The target is the TOBE domain protein from Sulfurimonas.

Target sequence: MSHIIAQVQEIQSVQNLNILSFTCKDIALKMMSLDLNDTITKDSQVMLTCKPTAIAIGKNIQGELSYANQLHVTIVSLEVGQLLCALKLQFKEFVLESIITTDSQKRMQLQAGDEVTALIKSSDLSIKEVL

Starting binder sequence: GKVDPGDLATFKMFLEMVEEFSEEEVKDSIENDPVFGFQYNQLIEDGLMESEADLEEFRQAARKKYEEMKNQ

Co-folded model of the target and the binder:
């Protein structure tokens, strides 16, 4: 699991559907949520979580992407298996975790020390807890 | 057989999810995350837990599998 500490900046809602924006070290983050806990308001400090399988990797991206969360990261380490590759990624003071296919790792020639983009859909972030 | 470093690292990330997840998150992940679902099914196939296992039994099985993989 990846954990990021962020502060709520804005909440937009239609019925039980909520779109939250956050700031983490001056980087904007976005989350979609259903049935948001009423205690969460603007300026709440939260721990965000994301599954390793939900973090995609972009390298040398040209054009625009619909991913609401595009985080500049450095690959700290990778462990290549037969079908799956486990990545640890540095984002500010946070270490993120990603699982991609080994085929993707080889095709992209990903290595420790590479500067890449972590891509996370707003629907793939969750609030683990309010701090 | 010998455990690939990538398979060990991937399983460790699965164990971290199992330790952190609620029962609802586990159920969702078994159904909708192929990597999580694969690791869950491997615990049953290895005889480390039953399909009716509760969350604590699941965590114990995952911990045991991880220690076995580390020691080969």
């Amino acid at each position: 699991m990846s954990h990021i500490i962020a502060q709520v900046q804005e909440i937009q809602s239609v019925q039980n559907l909520n779109i939250l924006s956050f700031t983490c070290k001056d980087i904007a983050l976005k989350m979609m949520s259903l049935d948001l806990n009423d205690t969460i308001t603007k300026d709440s400090q939260v721990m965000l979580t994301c599954k390793p399988t939900a973090i995609a990797i972009g390298k040398n991206i040209q054009g625009e992407l619909s991913y609401a969360n595009q985080l500049h990261v450095t690959i700290v380490s990778l462990e290549v298996g037969q079908l799956l590759c486990a990545l640890k990624l540095q984002f500010k003071e946070f270490v993120l975790e990603s699982i991609i296919t080994t085929d993707s790792q080889k095709r992209m020639q990903l290595q420790a020390g590479d500067e890449v983009t972590a891509l996370i859909k707003s629907s793939d972030l969750s609030i683990k807890e309010v701090l | 057989g010998k455990v690939d470093p990538g398979d060990l690292a991937t399983f460790k990330m699965f164990l971290e999810m199992v330790e952190e997840f609620s029962e609802e998150e586990v159920k969702d992940s078994i159904e909708n995350d192929p990597v999580f679902g694969f690791q869950y099914n491997q615990l049953i196939e290895d005889g480390l837990m039953e399909s009716e296992a509760d969350l604590e039994e699941f965590r114990q099985a995952a911990r045991k599998k991880y220690e076995e993989m580390k020691n080969q």

Every structure and binding outcome here comes from computation, not from experiment.

In the starting design, Thr10 on the binder's first helix grazes the target's Leu84, Ala86 and Ile99. Does T10S reduce the binder's predicted affinity?

Result: Yes, it reduces it, and the starting design remains the running best. Serine brushes the same residues, but the salt bridge from binder Asp33 to target Lys51 disappears. Losing threonine's methyl group may loosen the fit, though the local contacts show little change.

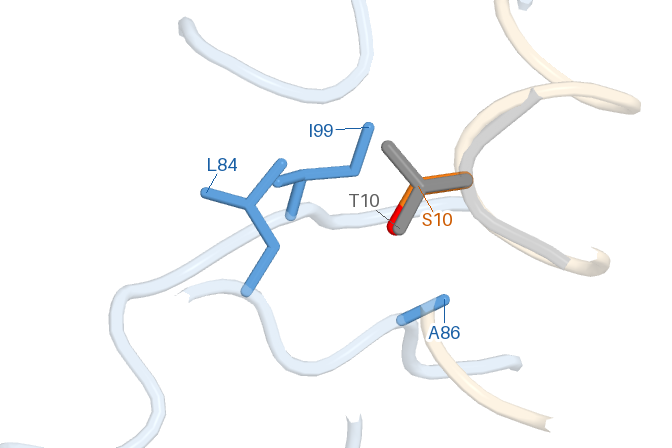
T10S beside target Leu84, Ala86 and Ile99, with the old side chain gray, the new one orange and target residues blue. Each close-up shows one of several predicted models, with close polar atoms joined by dashes; the text goes by what most predictions agree on, which may be fewer bonds.

The binder's Phe21, in a loop, rests against target Met1 and Lys51, while Gln39 on its third helix has no lasting contact. Would it bind better or worse after F21L and Q39Y?

Result: Better, by prediction, and both substitutions are carried forward in the new running best. Leu21 retains only Met1, and Tyr39 just reaches target Leu84. Binder Asp7 gains a hydrogen bond to the backbone of target Gln82, and binder Glu20 trades its backbone hydrogen bond with target Lys128 for a salt bridge. The binder may be seated better, but neither substitution can be credited alone.

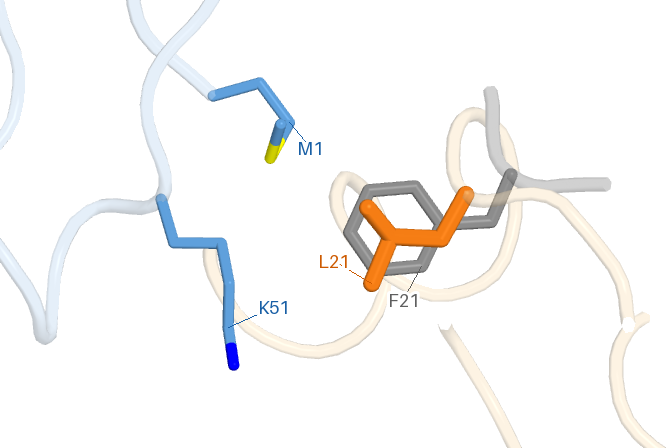
F21L with target Met1 and Lys51.

On the binder's second helix, Glu25 skims target Ser126 and Ser29 hydrogen-bonds to target Lys51. Is the E25A, S29D variant likely to gain or lose affinity?

Result: Likely to lose a great deal, so the running best stands. No reliable bound arrangement emerges, leaving no contacts to explain the loss. Aspartate near a lysine sounds attractive, but complementary charge alone does not ensure a fit.

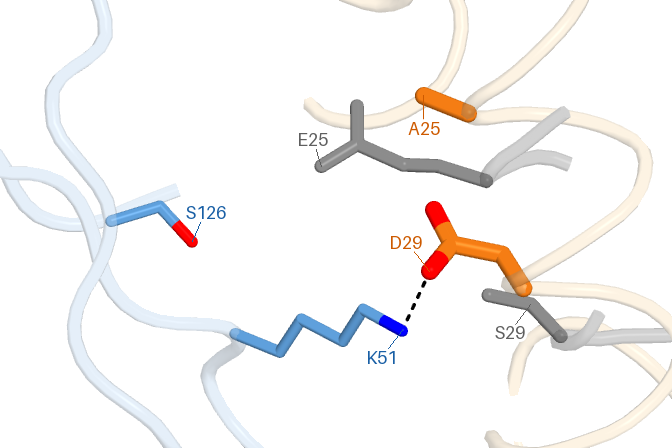
S29D and E25A with target Lys51 and Ser126.

Met17, on the binder's first helix, lies against target Met1, Lys51 and Pro52, and Val35, on its third, against Thr53 and Leu84. Do M17Y and V35Q reduce the predicted affinity?

Result: Yes, sharply, and both are dropped. Tyr17 misses Pro52, while Gln35 keeps valine's partners. Binder Gly6 gains a backbone hydrogen bond with target Val80, but the binder loses Leu21's contact with Met1, Ser29's bond to Lys51 and Asp33's packing against Thr53. A rigid ring may fit poorly where methionine can bend, or glutamine may be too polar beside Leu84.

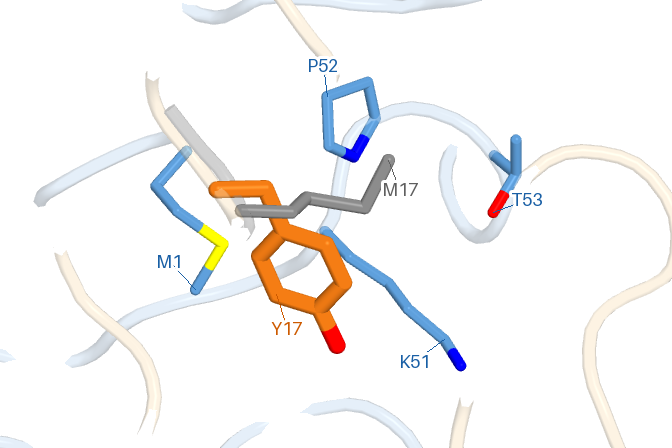
M17Y with target Met1, Lys51, Pro52 and Thr53.

Pro5, early in the binder's first helix, lightly touches target Glu79, and Leu21 leans on target Met1. Would binding be better or worse after P5S and L21R?

Result: Much worse, the prediction says, so neither is kept. Ser5 hydrogen-bonds to Glu79 and Arg21 still meets Met1, but binder Ser29 lets go of target Lys51. Arginine may be unwelcome near that lysine's positive charge, or proline may have steadied the start of the helix.

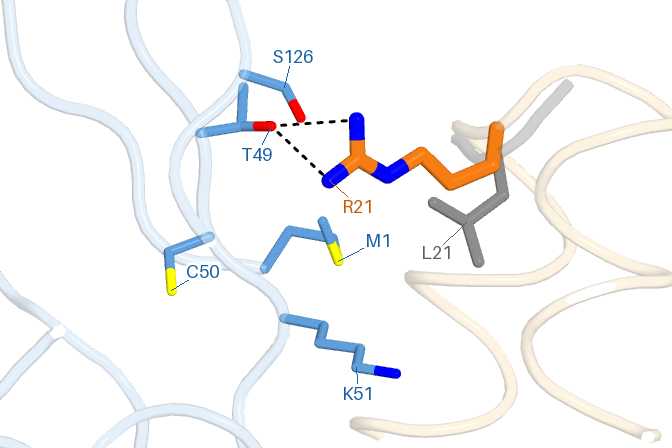
L21R with target Met1, Thr49, Lys51 and Ser126.

In the running best, binder Thr10 now sits firmly against target Leu84 and Ile99. Is T10S likely to gain or lose affinity in this setting?

Result: Likely neither; affinity probably holds, and threonine stays. Serine keeps Ile99 and gives up Leu84. The same substitution hurt the starting design, so its cost seems to depend on the rest of the interface.

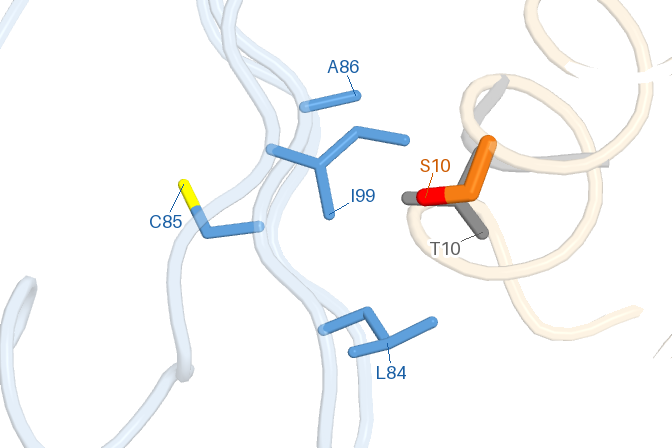
T10S with target Leu84, Cys85, Ala86 and Ile99.

Does T10Y, which puts an aromatic ring where the binder's threonine meets target Leu84 and Ile99, reduce the predicted affinity?

Result: Yes, by a wide margin, and the running best is unchanged. Tyr10 holds only Ile99, and both the bond from binder Asp7 to target Gln82 and the salt bridge from binder Asp33 to target Lys51 vanish. Since serine is tolerated in this design, bulk is the likely problem, with the ring perhaps prying the helix out of position.

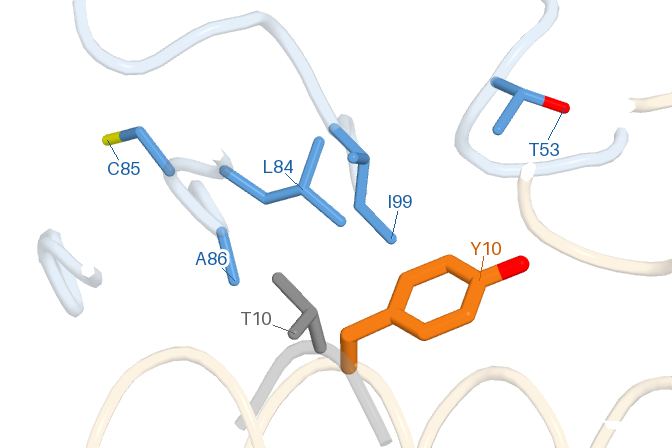
T10Y with target Thr53, Leu84, Ala86 and Ile99.

Met13, on the binder's first helix, spreads across target Pro52, Ala86, Lys88, Glu97 and Ile99, while Ser29 hydrogen-bonds to target Lys51. Would the binder do better or worse with M13N and S29Y?

Result: Far worse, as modelled, and the pair is discarded. Asn13 reaches only Pro52 and Ile99, and Tyr29 lies against Lys51 without the hydrogen bond. Binder Met17 loses Lys51, Leu21 loses target Met1, and Glu20 falls back from a salt bridge to a backbone bond with target Lys128. Short, polar asparagine probably covers this largely nonpolar patch poorly, though tyrosine may share the blame.

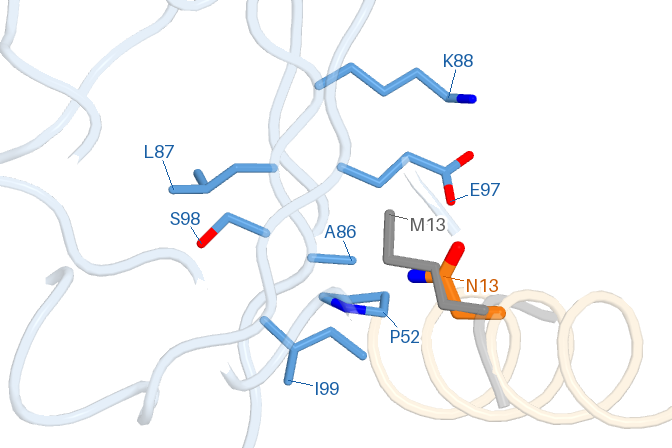
M13N with target Pro52, Ala86, Lys88, Glu97 and Ile99.

The patch under binder Met13 includes the target's acidic Glu97 alongside nonpolar Pro52, Ala86 and Ile99. Is the M13R variant likely to gain or lose affinity?

Result: Likely to lose it, so methionine remains. Arginine keeps most of the packing, forms a salt bridge with Glu97 and hydrogen-bonds to the backbone of target Leu87 and Ser98. These additions apparently fail to repay the cost of pulling a charge out of water onto a greasy surface.

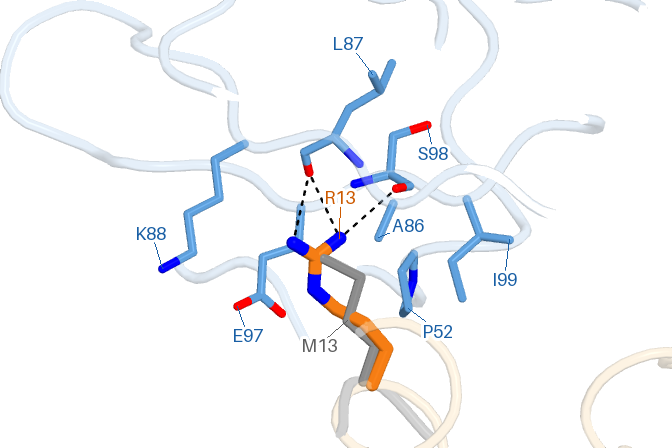
M13R with target Pro52, Ala86, Leu87, Glu97, Ser98 and Ile99.

Asp4, just before the binder's first helix, grazes target Gly81 and Gln82. Asp33, in a later loop, forms a salt bridge with target Lys51 and both hydrogen-bonds to and rests on Thr53. Do D4M and D33F reduce the predicted affinity?

Result: Yes, they reduce it, and neither is retained. Met4 settles against Gly81 and Gln82, and binder Gly6 bonds to the backbone of target Val80. Phe33, however, merely leans on Lys51, and binder Ser29 loses its bond to that lysine. The lost polar links plausibly outweigh any gain near position 4.

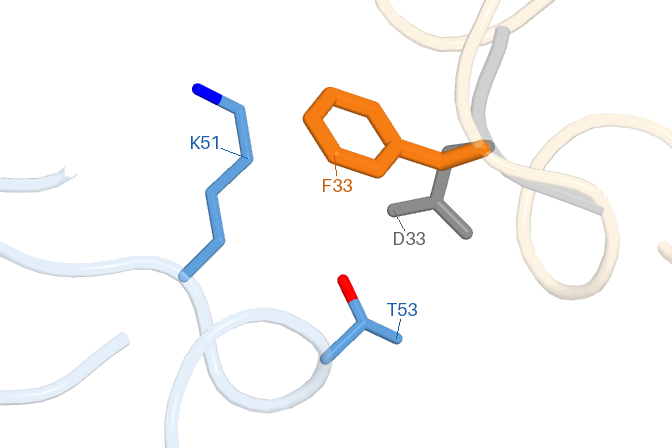
D33F with target Lys51 and Thr53.

Glu20, on the binder's first helix, lies against target Met1, His3 and Lys128, hydrogen-bonds to His3 and Thr49, and forms a salt bridge with Lys128. Its neighbor Leu21 contacts Met1. Would binding be better or worse after E20L and L21M?

Result: Much worse, by prediction, leaving the running best in place. Leu20 keeps only Met1 and a backbone bond to Lys128. Met21 adds contact with target Lys51 and the bond from binder Gly6 to target Val80 appears, but these probably cannot replace glutamate's polar network.

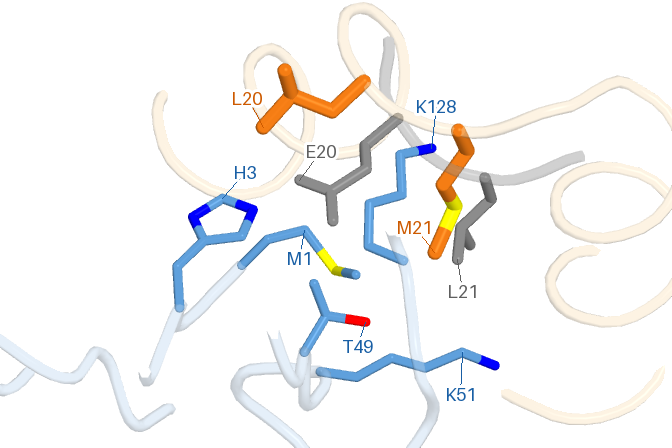
E20L and L21M with target Met1, His3, Thr49, Lys51 and Lys128.

On the binder's first helix, Asp7 hydrogen-bonds to the backbone of target Gln82, and on its third, Val35 nestles against target Thr53 and Leu84. Is the D7Q, V35Y variant likely to gain or lose affinity?

Result: Likely to lose heavily, so both are set aside. Gln7 only brushes target Gly81, though binder Asp4 takes over the bond to Gln82. Tyr35 keeps Thr53 but exchanges Leu84 for Ile99, and binder Asp33 loses its salt bridge to Lys51 and its packing against Thr53. The large ring may be displacing that neighboring loop.

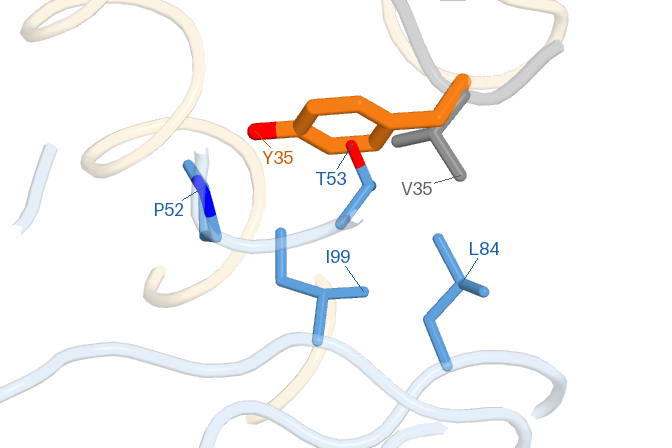
V35Y with target Pro52, Thr53, Leu84 and Ile99.

Glu16, on the binder's first helix, hydrogen-bonds to the backbone of target Met1 and sits near the like-charged Glu97. A turn along, Glu20 engages target His3, Thr49 and Lys128. Do E16D and E20L reduce the predicted affinity?

Result: Yes, severely, and the running best stands. Asp16 loses the hydrogen bond yet remains near Glu97, and Leu20 again lacks glutamate's polar links. Binder Gly6 bonds to target Val80, but Asp33's salt bridge to target Lys51 breaks. Two large losses now share E20L, which makes it the main suspect without isolating it.

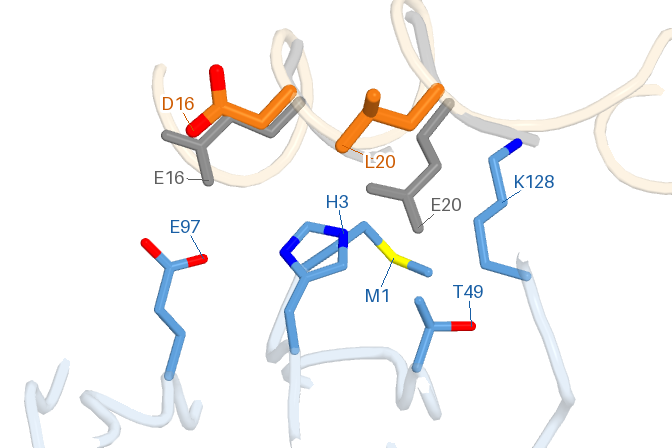
E20L and E16D with target Met1, His3, Thr49, Glu97 and Lys128.

Neither the binder's Ser51, in a loop, nor its Glu57, on the fourth helix, maintains contact with the target. Would binding be better or worse after S51D and E57L?

Result: Neither, it is expected to be similar, and the substitutions are not adopted. The new side chains also stay clear of the target, which probably explains why they matter so little.

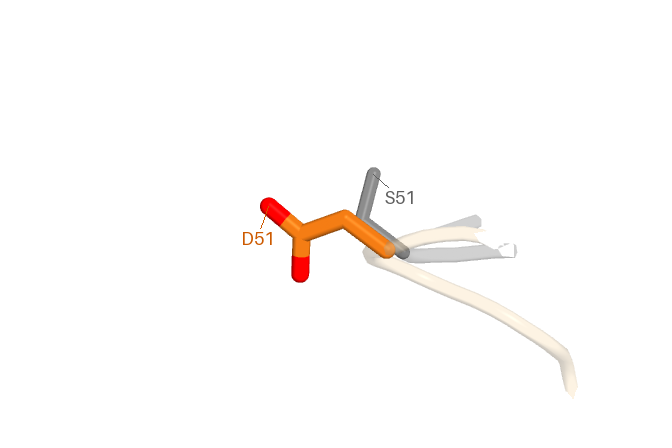
S51D, with no target residue close enough to be drawn.

Binder Asp7 and Glu16 hydrogen-bond to the target backbone at Gln82 and Met1 respectively, with Glu16 also close to target Glu97. Is the D7E, E16A variant likely to gain or lose affinity?

Result: Likely neither, and the running best is retained. Glu7 finds no stable partner, and Ala16 only skims Met1. Both hydrogen bonds may be dispensable, or relieving the repulsion from Glu97 may offset their loss.

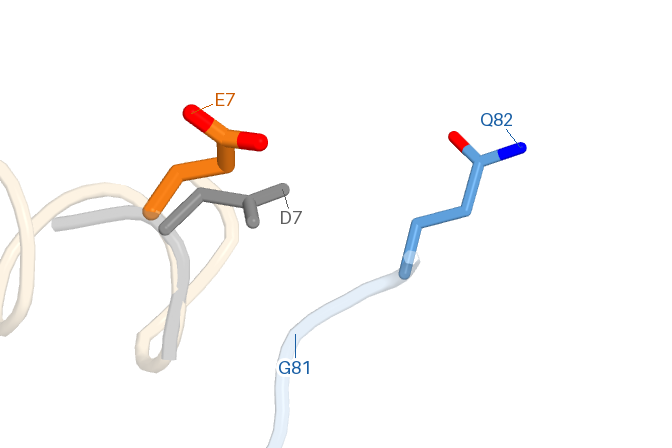
D7E with target Gly81 and Gln82.

Binder Glu20 rests on target Met1, hydrogen-bonds to His3 and Thr49, and pairs its charge with Lys128. Does E20Y alone reduce the predicted affinity?

Result: Yes, it reduces it, so glutamate stays. Tyrosine preserves the packing and the hydrogen bond to His3, but loses Thr49 and has a backbone bond to Lys128 in place of the salt bridge. Together with the leucine variants, this suggests that the site wants a negatively charged hydrogen-bond acceptor.

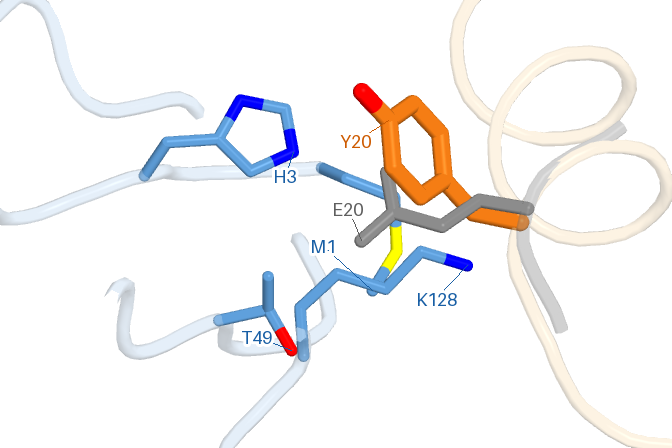
E20Y with target Met1, His3, Thr49 and Lys128.

The binder's Asp4 makes only glancing contact with the target loop at Gly81 and Gln82. Would binding be better or worse after D4L?

Result: Better, by prediction, and this becomes the running best. Leucine lies snugly against both residues, and binder Gly6 gains the backbone hydrogen bond with target Val80. A nonpolar side chain probably settles on this loop more readily than a water-loving aspartate. Methionine made similar contacts earlier, which hints that D33F caused that trial's loss.

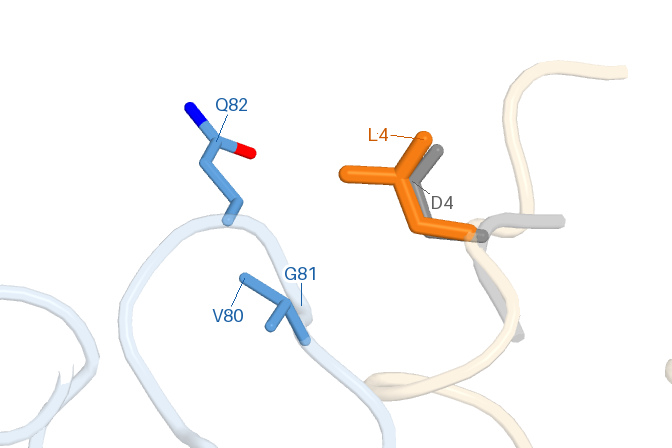
D4L with target Val80, Gly81 and Gln82.

The overall best design carries D4L, F21L and Q39Y. It is predicted to bind far better than the starting design, with a confidently modelled interface.

Final binder sequence: GKVLPGDLATFKMFLEMVEELSEEEVKDSIENDPVFGFYYNQLIEDGLMESEADLEEFRQAARKKYEEMKNQ

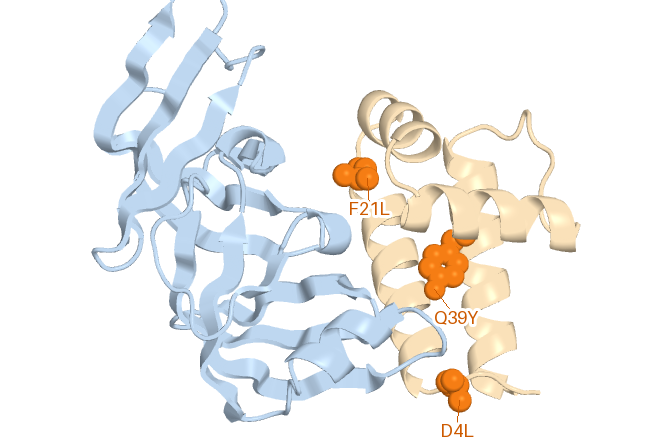
The whole final complex, with the target pale blue, the binder pale orange and the side chains that differ from the start as orange spheres.

What does this target want from a binder? The predictions favor a first helix that lays a small side chain at position 10 against target Leu84, Ala86 and Ile99, and flexible, nonpolar methionines at 13 and 17 around target Pro52. They favor leucine at 4 against the target's Gly81 and Gln82, and compact valine at 35 against its Thr53 and Leu84. Leu21 and Tyr39 help as a pair, though neither is a main contact in the final model.

Around that packing, the predictions favor specific polar partners: binder Glu20 for target His3, Thr49 and Lys128, binder Ser29 for Lys51, and binder Asp33 for Lys51 and Thr53. The support for positions 17, 29, 33 and 35 is less direct, since it comes only from paired substitutions.

They argue against a bulky ring at 10, and perhaps at 17 or 35, against polar or charged residues at 13, and against removing the acid at 20 or disturbing the links to target Lys51. An added hydrogen bond or salt bridge is no guarantee of better predicted binding when it comes at the expense of this fit.